The starting design is a 94-residue minibinder, modelled against HypA, a nickel metallochaperone for hydrogenase maturation, from Anaerolineae.

Target: MDRHEQVVRQLVSQACEQANGKPVLEVWLAVALCAELDDKNLHFYWDKWAAGTPCHGAKLHVRQVKYIQECPQCGHIFPANDLHEPCPECNTRHSATLVGEDCVLLERIATYEGR

Starting binder: NSSNFSPGTRARLQPQIRTTLDAREAVLRRNGVSTRRVGAALRGEGGPPEAQAEVAHALTMLAYRRTSDPEMKRDLERVLDMVDALERDIKAAN

Predicted structure:
């Protein structure tokens, strides 16, 4: 099974569980650089596996995310393409990663609440 | 390179970011989001506007995941929407 398909099946399941029976209108995914997953294939498999579920027809937002790091020396927070990039303010290495090490994250969903 | 924007473009976008964060400061502060670091982006202290918007999104998302209060989550969703719109405007200005 394709890596994109495996990931999407799990994400659709997670979104449907979070929706708790309500129709899902929108879904937001964060895809880390390390995941090596592409937007086009994620959309393709999402449409396939969302069909017949509360997620059917939901607008899918895919965000490719960099590492977001915090400098231990000066506290500057910055995006990085590489875990070893030095702090752009003080050139200190070995920053702590705040975000971007999860391969794929379901960030949020929007559901129909009834008006 | 390190700045994808003319000084005039940066000047137009920074007040929009500041207004968004000021309107949501109390919510962000209660949730541990550092408004000082996002404020540094408004003053151009943290690098190019794209990088500062990425940081703002990440910090807001971390707070969003920590809170279980539905009203707080809705307010943070509004901030996420504003940052996403700002990112699109930044990219379109290039």
């Amino acid at each position: 099974m394709d890596r994109h398909e495996q990931v999407v099946r799990q994400l659709v399941s997670q979104a449907c569980e979070q929706a708790n029976g309500k129709p899902v209108l929108e879904v937001w995914l964060a895809v880390a650089l390390c995941a090596e997953l592409d937007d086009k294939n994620l959309h393709f498999y999402w449409d396939k596996w969302a069909a017949g579920t509360p997620c059917h027809g939901a607008k899918l937002h895919v965000r490719q995310v960099k590492y977001i790091q915090e400098c231990p020396q000066c506290g500057h927070i910055f995006p990085a393409n590489d875990l070893h990039e030095p702090c752009p303010e003080c050139n200190t290495r070995h920053s702590a990663t705040l975000v971007g090490e999860d391969c794929v994250l379901l960030e949020r969903i929007a559901t129909y609440e009834g008006r | 390179n390190s700045s994808n924007f003319s000084p005039g473009t940066r000047a137009r976008l920074q007040p929009q970011i500041r207004t968004t964060l000021d309107a949501r400061e109390a919510v962000l502060r209660r949730n541990g989001v550092s408004t000082r670091r996002v404020g540094a982006a408004l003053r151009g202290e943290g690098g190019p506007p794209e990088a500062q918007a990425e940081v703002a999104h990440a910090l807001t998302m971390l707070a969003y995941r920590r809170t279980s209060d539905p009203e707080m989550k809705r307010d943070l969703e509004r901030v996420l929407d504003m940052v996403d719109a700002l990112e699109r405007d930044i990219k379109a200005a290039n």

The binder sits mostly on the target's strands. Helix 3 runs across I68, I77, F78, P79 and V99, helix 4 presents carboxylates to the target's R63 and R108, and helix 2 reaches the target's E70 through R37. Nothing here is measured in the lab: structures and outcomes alike are computed. Each mutant is compared with the parent sequence, the best design up to that point.

## G44A in helix 2

The binder's G44 has no steady contact with the target. With G44A, predicted affinity rises, and this mutant becomes the parent sequence. A44 makes no steady contact either, while the binder's R37 lets go of E70 and I77, and its D84 of R63. The contacts don't explain the gain; alanine may simply stabilize the helix.

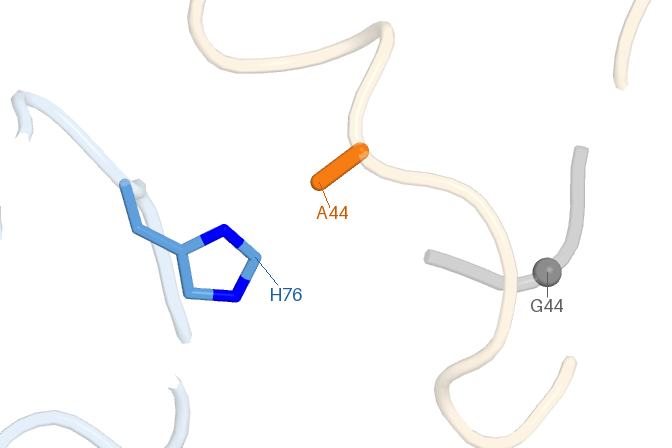
G44A near the target's H76, with the old binder laid onto the new pose, the old residue gray, the new orange and the target's residues blue. Each close-up shows one of several predicted models, with close polar atoms joined by dashes; only those that persist from model to model count as bonds in the text.

## G46S in a loop

The binder's G46 has no lasting target contact. The G46S mutant should bind less avidly than the parent sequence. The serine only grazes the target's E89, so the cost may lie in losing glycine's backbone freedom.

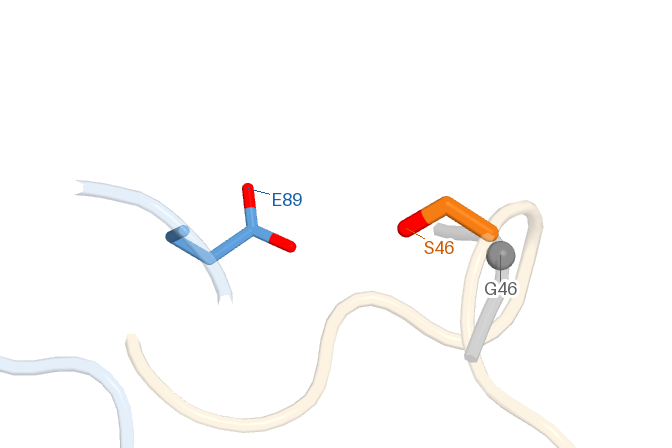
G46S with the target's E89.

## D81W in helix 4

The binder's D81 forms a salt bridge with the target's R108. The model suggests that D81W leaves affinity far lower. No reliable pose emerges, probably because tryptophan removes the charge pairing and adds considerable bulk.

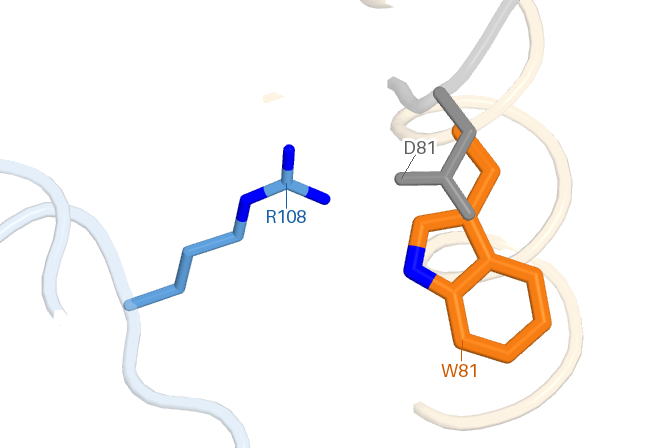
D81W with the target's R108.

## H57Q in helix 3

The binder's H57 lies against the target's R63 and hydrogen-bonds to it. H57Q is expected to weaken binding greatly. Glutamine keeps the packing but loses the hydrogen bond, and the binder's V38 replaces its L59 against I77. The ring's geometry seems to matter more than polarity alone.

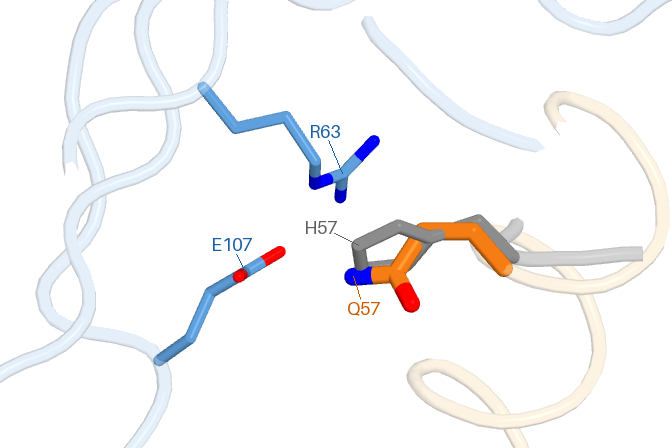
H57Q with the target's R63 and E107.

## E87D in helix 4

The binder's E87 pairs with the target's R63. As for E87D, it is predicted to bind about as well as the parent sequence, which stays unchanged. Aspartate keeps the salt bridge, so a shorter carboxylate apparently suffices.

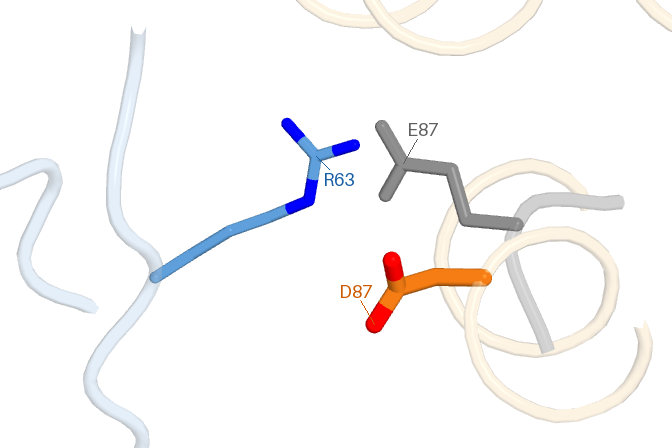
E87D with the target's R63.

## A51S in helix 3

The binder's A51 rests on the target's P79. When you put in A51S, modelled affinity rises, and the mutation is carried forward. Serine still touches P79, and the binder's R37 regains its salt bridge with E70. A slightly larger side chain may settle the pose, though the link is indirect.

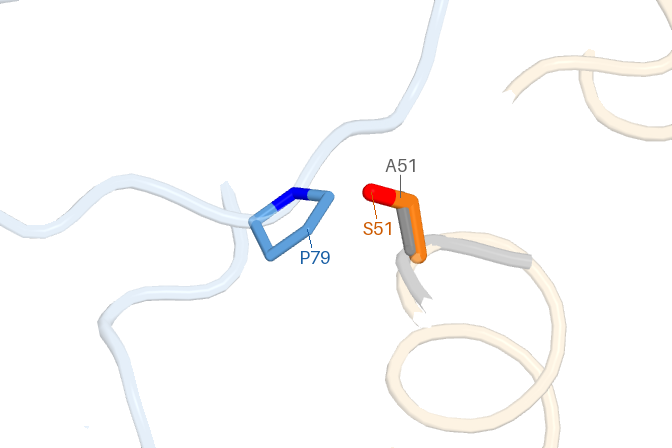
A51S with the target's P79.

## N94Q at the C terminus

The binder's N94 makes no steady target contact. The N94Q mutant should bind about as avidly as the parent sequence, and is not kept. Glutamine also stays clear, as suits a conservative swap away from the interface.

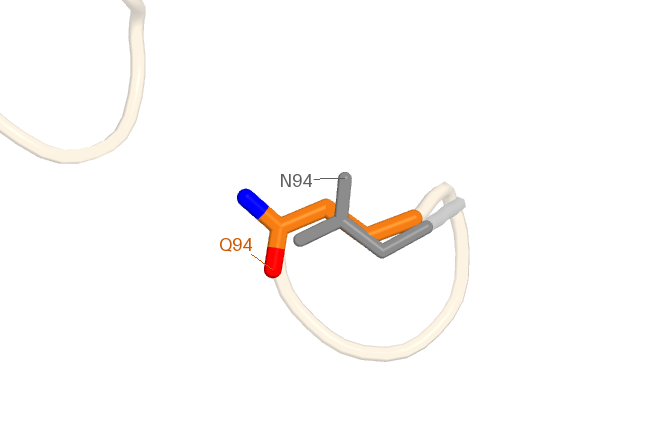
N94Q, with no target residue close enough to draw.

## A58V in helix 3

The binder's A58 nestles against the target's I68 and V99. The model suggests that A58V leaves affinity much lower. The complex can't be placed with confidence. Likely there is room for a methyl here, but not for a branched side chain.

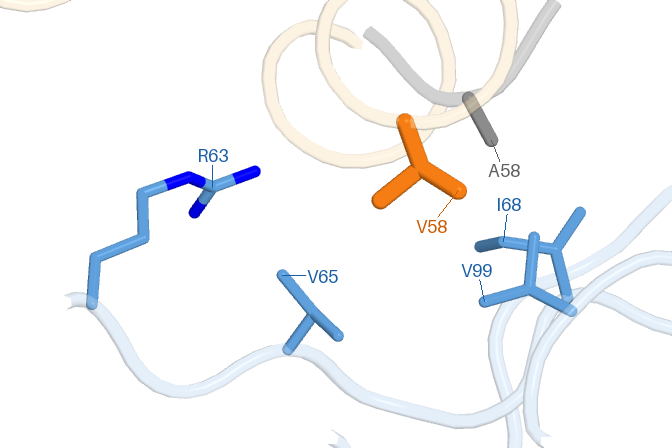
A58V with the target's R63, V65, I68 and V99.

## M61R in helix 3

The binder's M61 lies against the target's E107. M61R is expected to weaken binding severely, and it yields no dependable pose. Arginine could in principle pair with E107, but it may instead bring positive charge too near the target's R63 and V99.

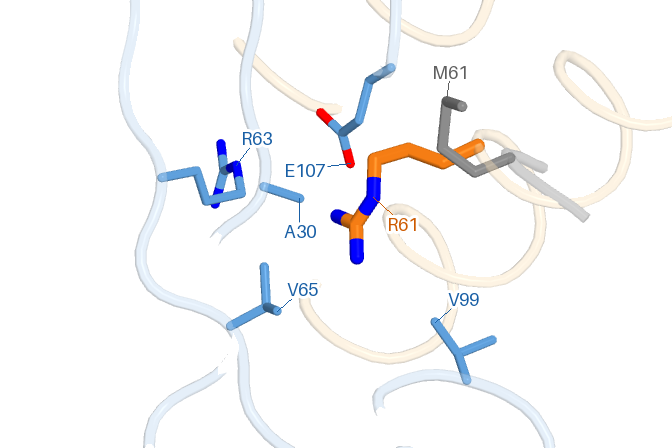
M61R with the target's A30, R63, V65, V99 and E107.

## E45S in a loop

The binder's E45 has no persistent target contact. For E45S, the prediction is much looser binding. Serine makes no steady contact either, so the interface offers no explanation; an effect on the loop's shape is one possibility.

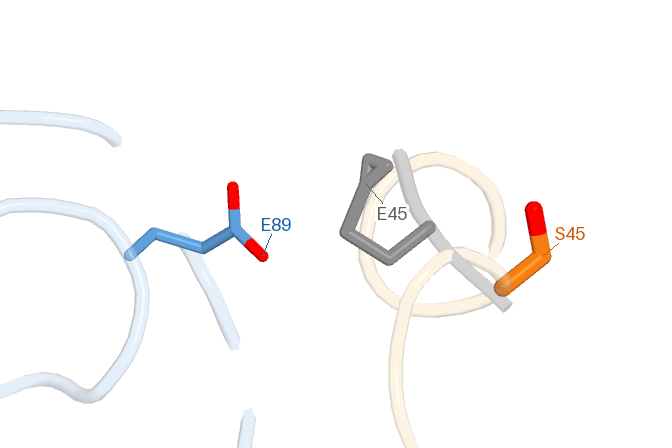
E45S with the target's E89.

## E87R in helix 4

The binder's E87 still bridges to the target's R63. With E87R, predicted affinity falls steeply, and the pose becomes uncertain. Since aspartate is tolerated, the likely culprit is charge reversal, which sets one arginine against another.

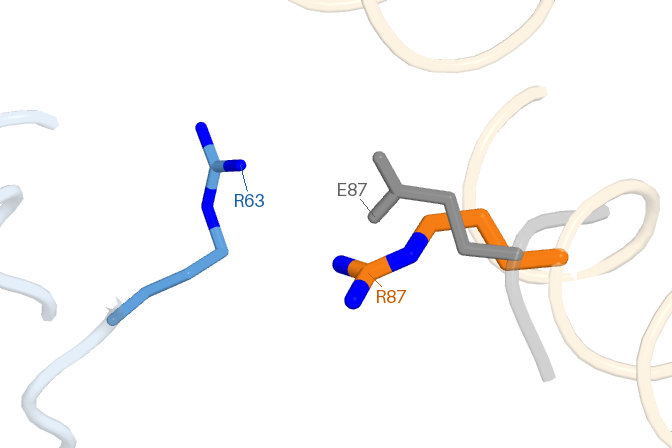
E87R with the target's R63.

## V55L in helix 3

The binder's V55 sits on the target's I77 and F78. The V55L mutant should bind far less avidly than the parent sequence. Leucine shifts to P79, while the binder's S51 and E54 both come off that proline. The longer side chain seems to push this part of the helix out of place.

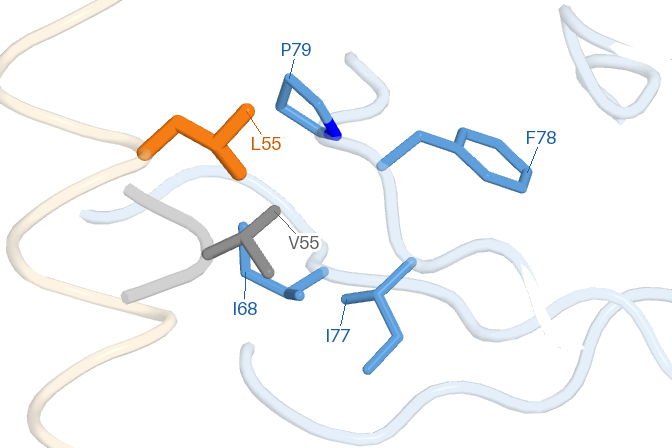
V55L with the target's I68, I77, F78 and P79.

## Y64T in helix 3

The binder's Y64 lies against the target's R108. The model suggests that Y64T leaves affinity far below that of the parent sequence. No trustworthy pose results. Threonine presumably cannot replace the broad aromatic face, which suits arginine's flat, cationic end.

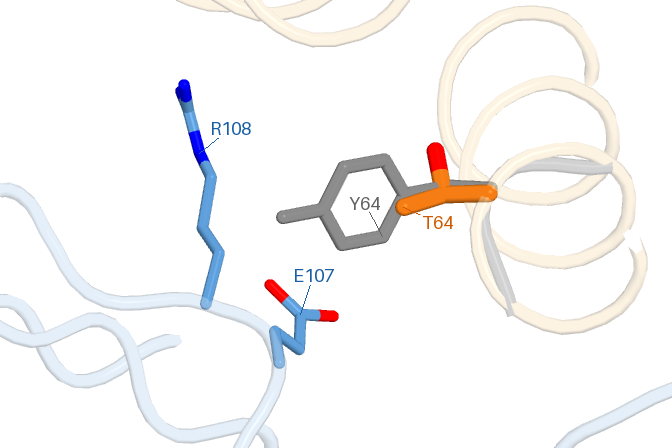
Y64T with the target's E107 and R108, the mutant laid onto the earlier design's pose.

## R24L in helix 1

The binder's R24 has no steady contact with the target. R24L is expected to improve binding, and it joins the parent sequence. Leucine makes no steady contact itself, but the binder's R36 now bridges to E70, and its R37 lies against I77 and L98. Altered packing within the binder may position helix 2 better.

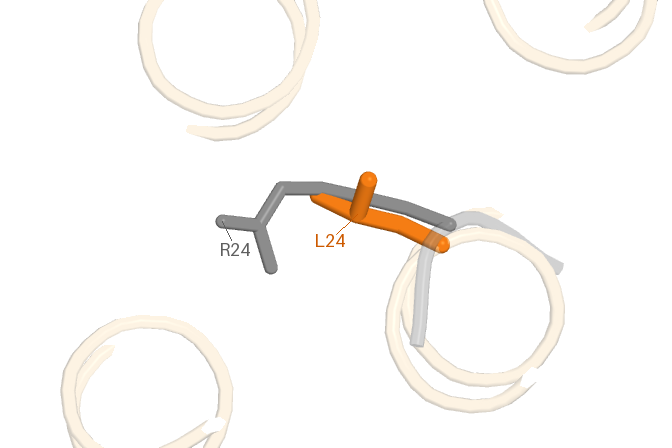
R24L, with no target residue close enough to draw.

## R37N in helix 2

The binder's R37 pairs with the target's E70 and lies across I77 and L98. As for R37N, it is predicted to bind far more loosely. Asparagine retains only I77, apparently lacking both the charge for E70 and the reach for L98.

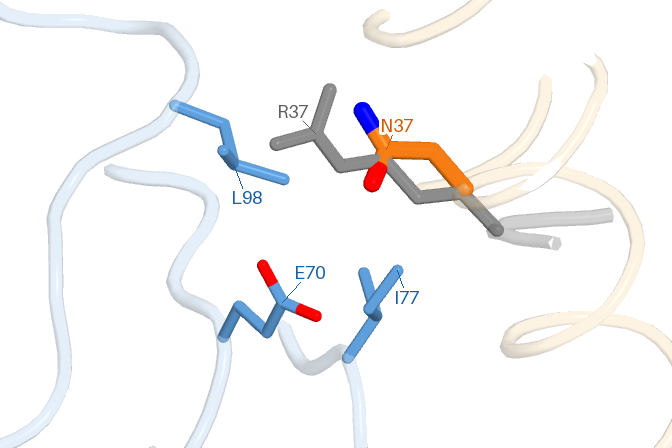
R37N with the target's E70, I77 and L98.

## S51L in helix 3

The binder's S51 touches the target's P79. When you put in S51L, computed affinity drops sharply. Leucine still meets P79, but the binder's distant E87 loses its salt bridge with R63. Alanine and serine both fit, so the extra bulk may tilt the binder.

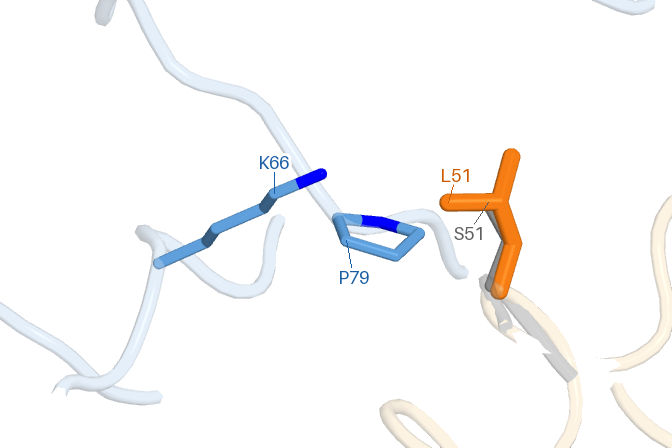
S51L with the target's K66 and P79.

## L80E in helix 4

The binder's L80 rests against the target's R108. The L80E mutant should bind much less avidly than the parent sequence. Glutamate still touches R108 but lands near the target's E107, and the binder's D84 loses its bridge to R108. Repulsion between like charges probably upsets this cluster.

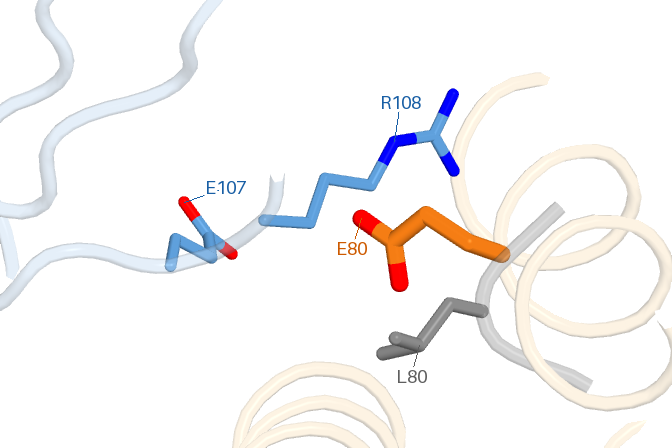
L80E with the target's E107 and R108.

## What the target wants

The best design carries G44A, A51S and R24L. It is predicted to bind far better than the start, with a confidently modelled interface.

Final binder: NSSNFSPGTRARLQPQIRTTLDALEAVLRRNGVSTRRVGAALRAEGGPPESQAEVAHALTMLAYRRTSDPEMKRDLERVLDMVDALERDIKAAN

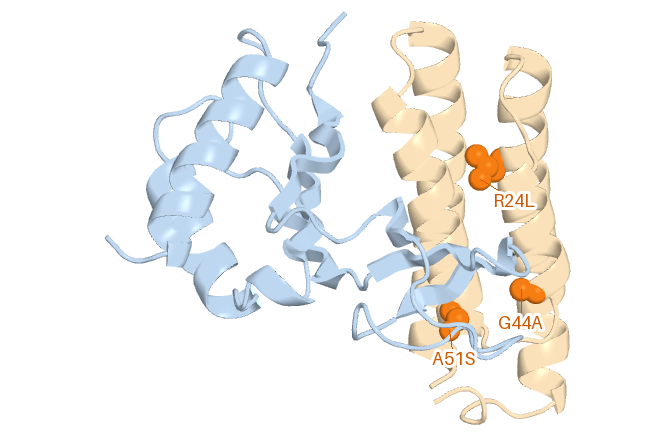
The final complex, with the target pale blue, the binder pale orange and the side chains that differ from the start as orange spheres.

The predictions favor a close-fitting helix 3: a small residue at binder position 51, preferably serine, against the target's P79, valine at 55 against I77 and F78, and alanine at 58 against I68. Further along, they favor histidine at 57 to hydrogen-bond with R63, uncharged methionine at 61 against E107, and an aromatic ring at 64 against R108.

Around that core, they favor complementary charge. The binder's D81, D84 and either acid at 87 meet the target's R108 and R63, while its R36 and R37 meet E70. The binder's E54 also pairs with K66, though that contact is untested. Position 80 does better as leucine than glutamate, probably because the target's E107 is close by.

The changes to avoid, by these predictions, are extra bulk at binder positions 51, 55 and 58, arginine at 61 or 87, and loss of the charge at 37 or 81. Residues without steady target contacts matter too: the models prefer L24 and A44, with the loop's E45 and G46 left alone.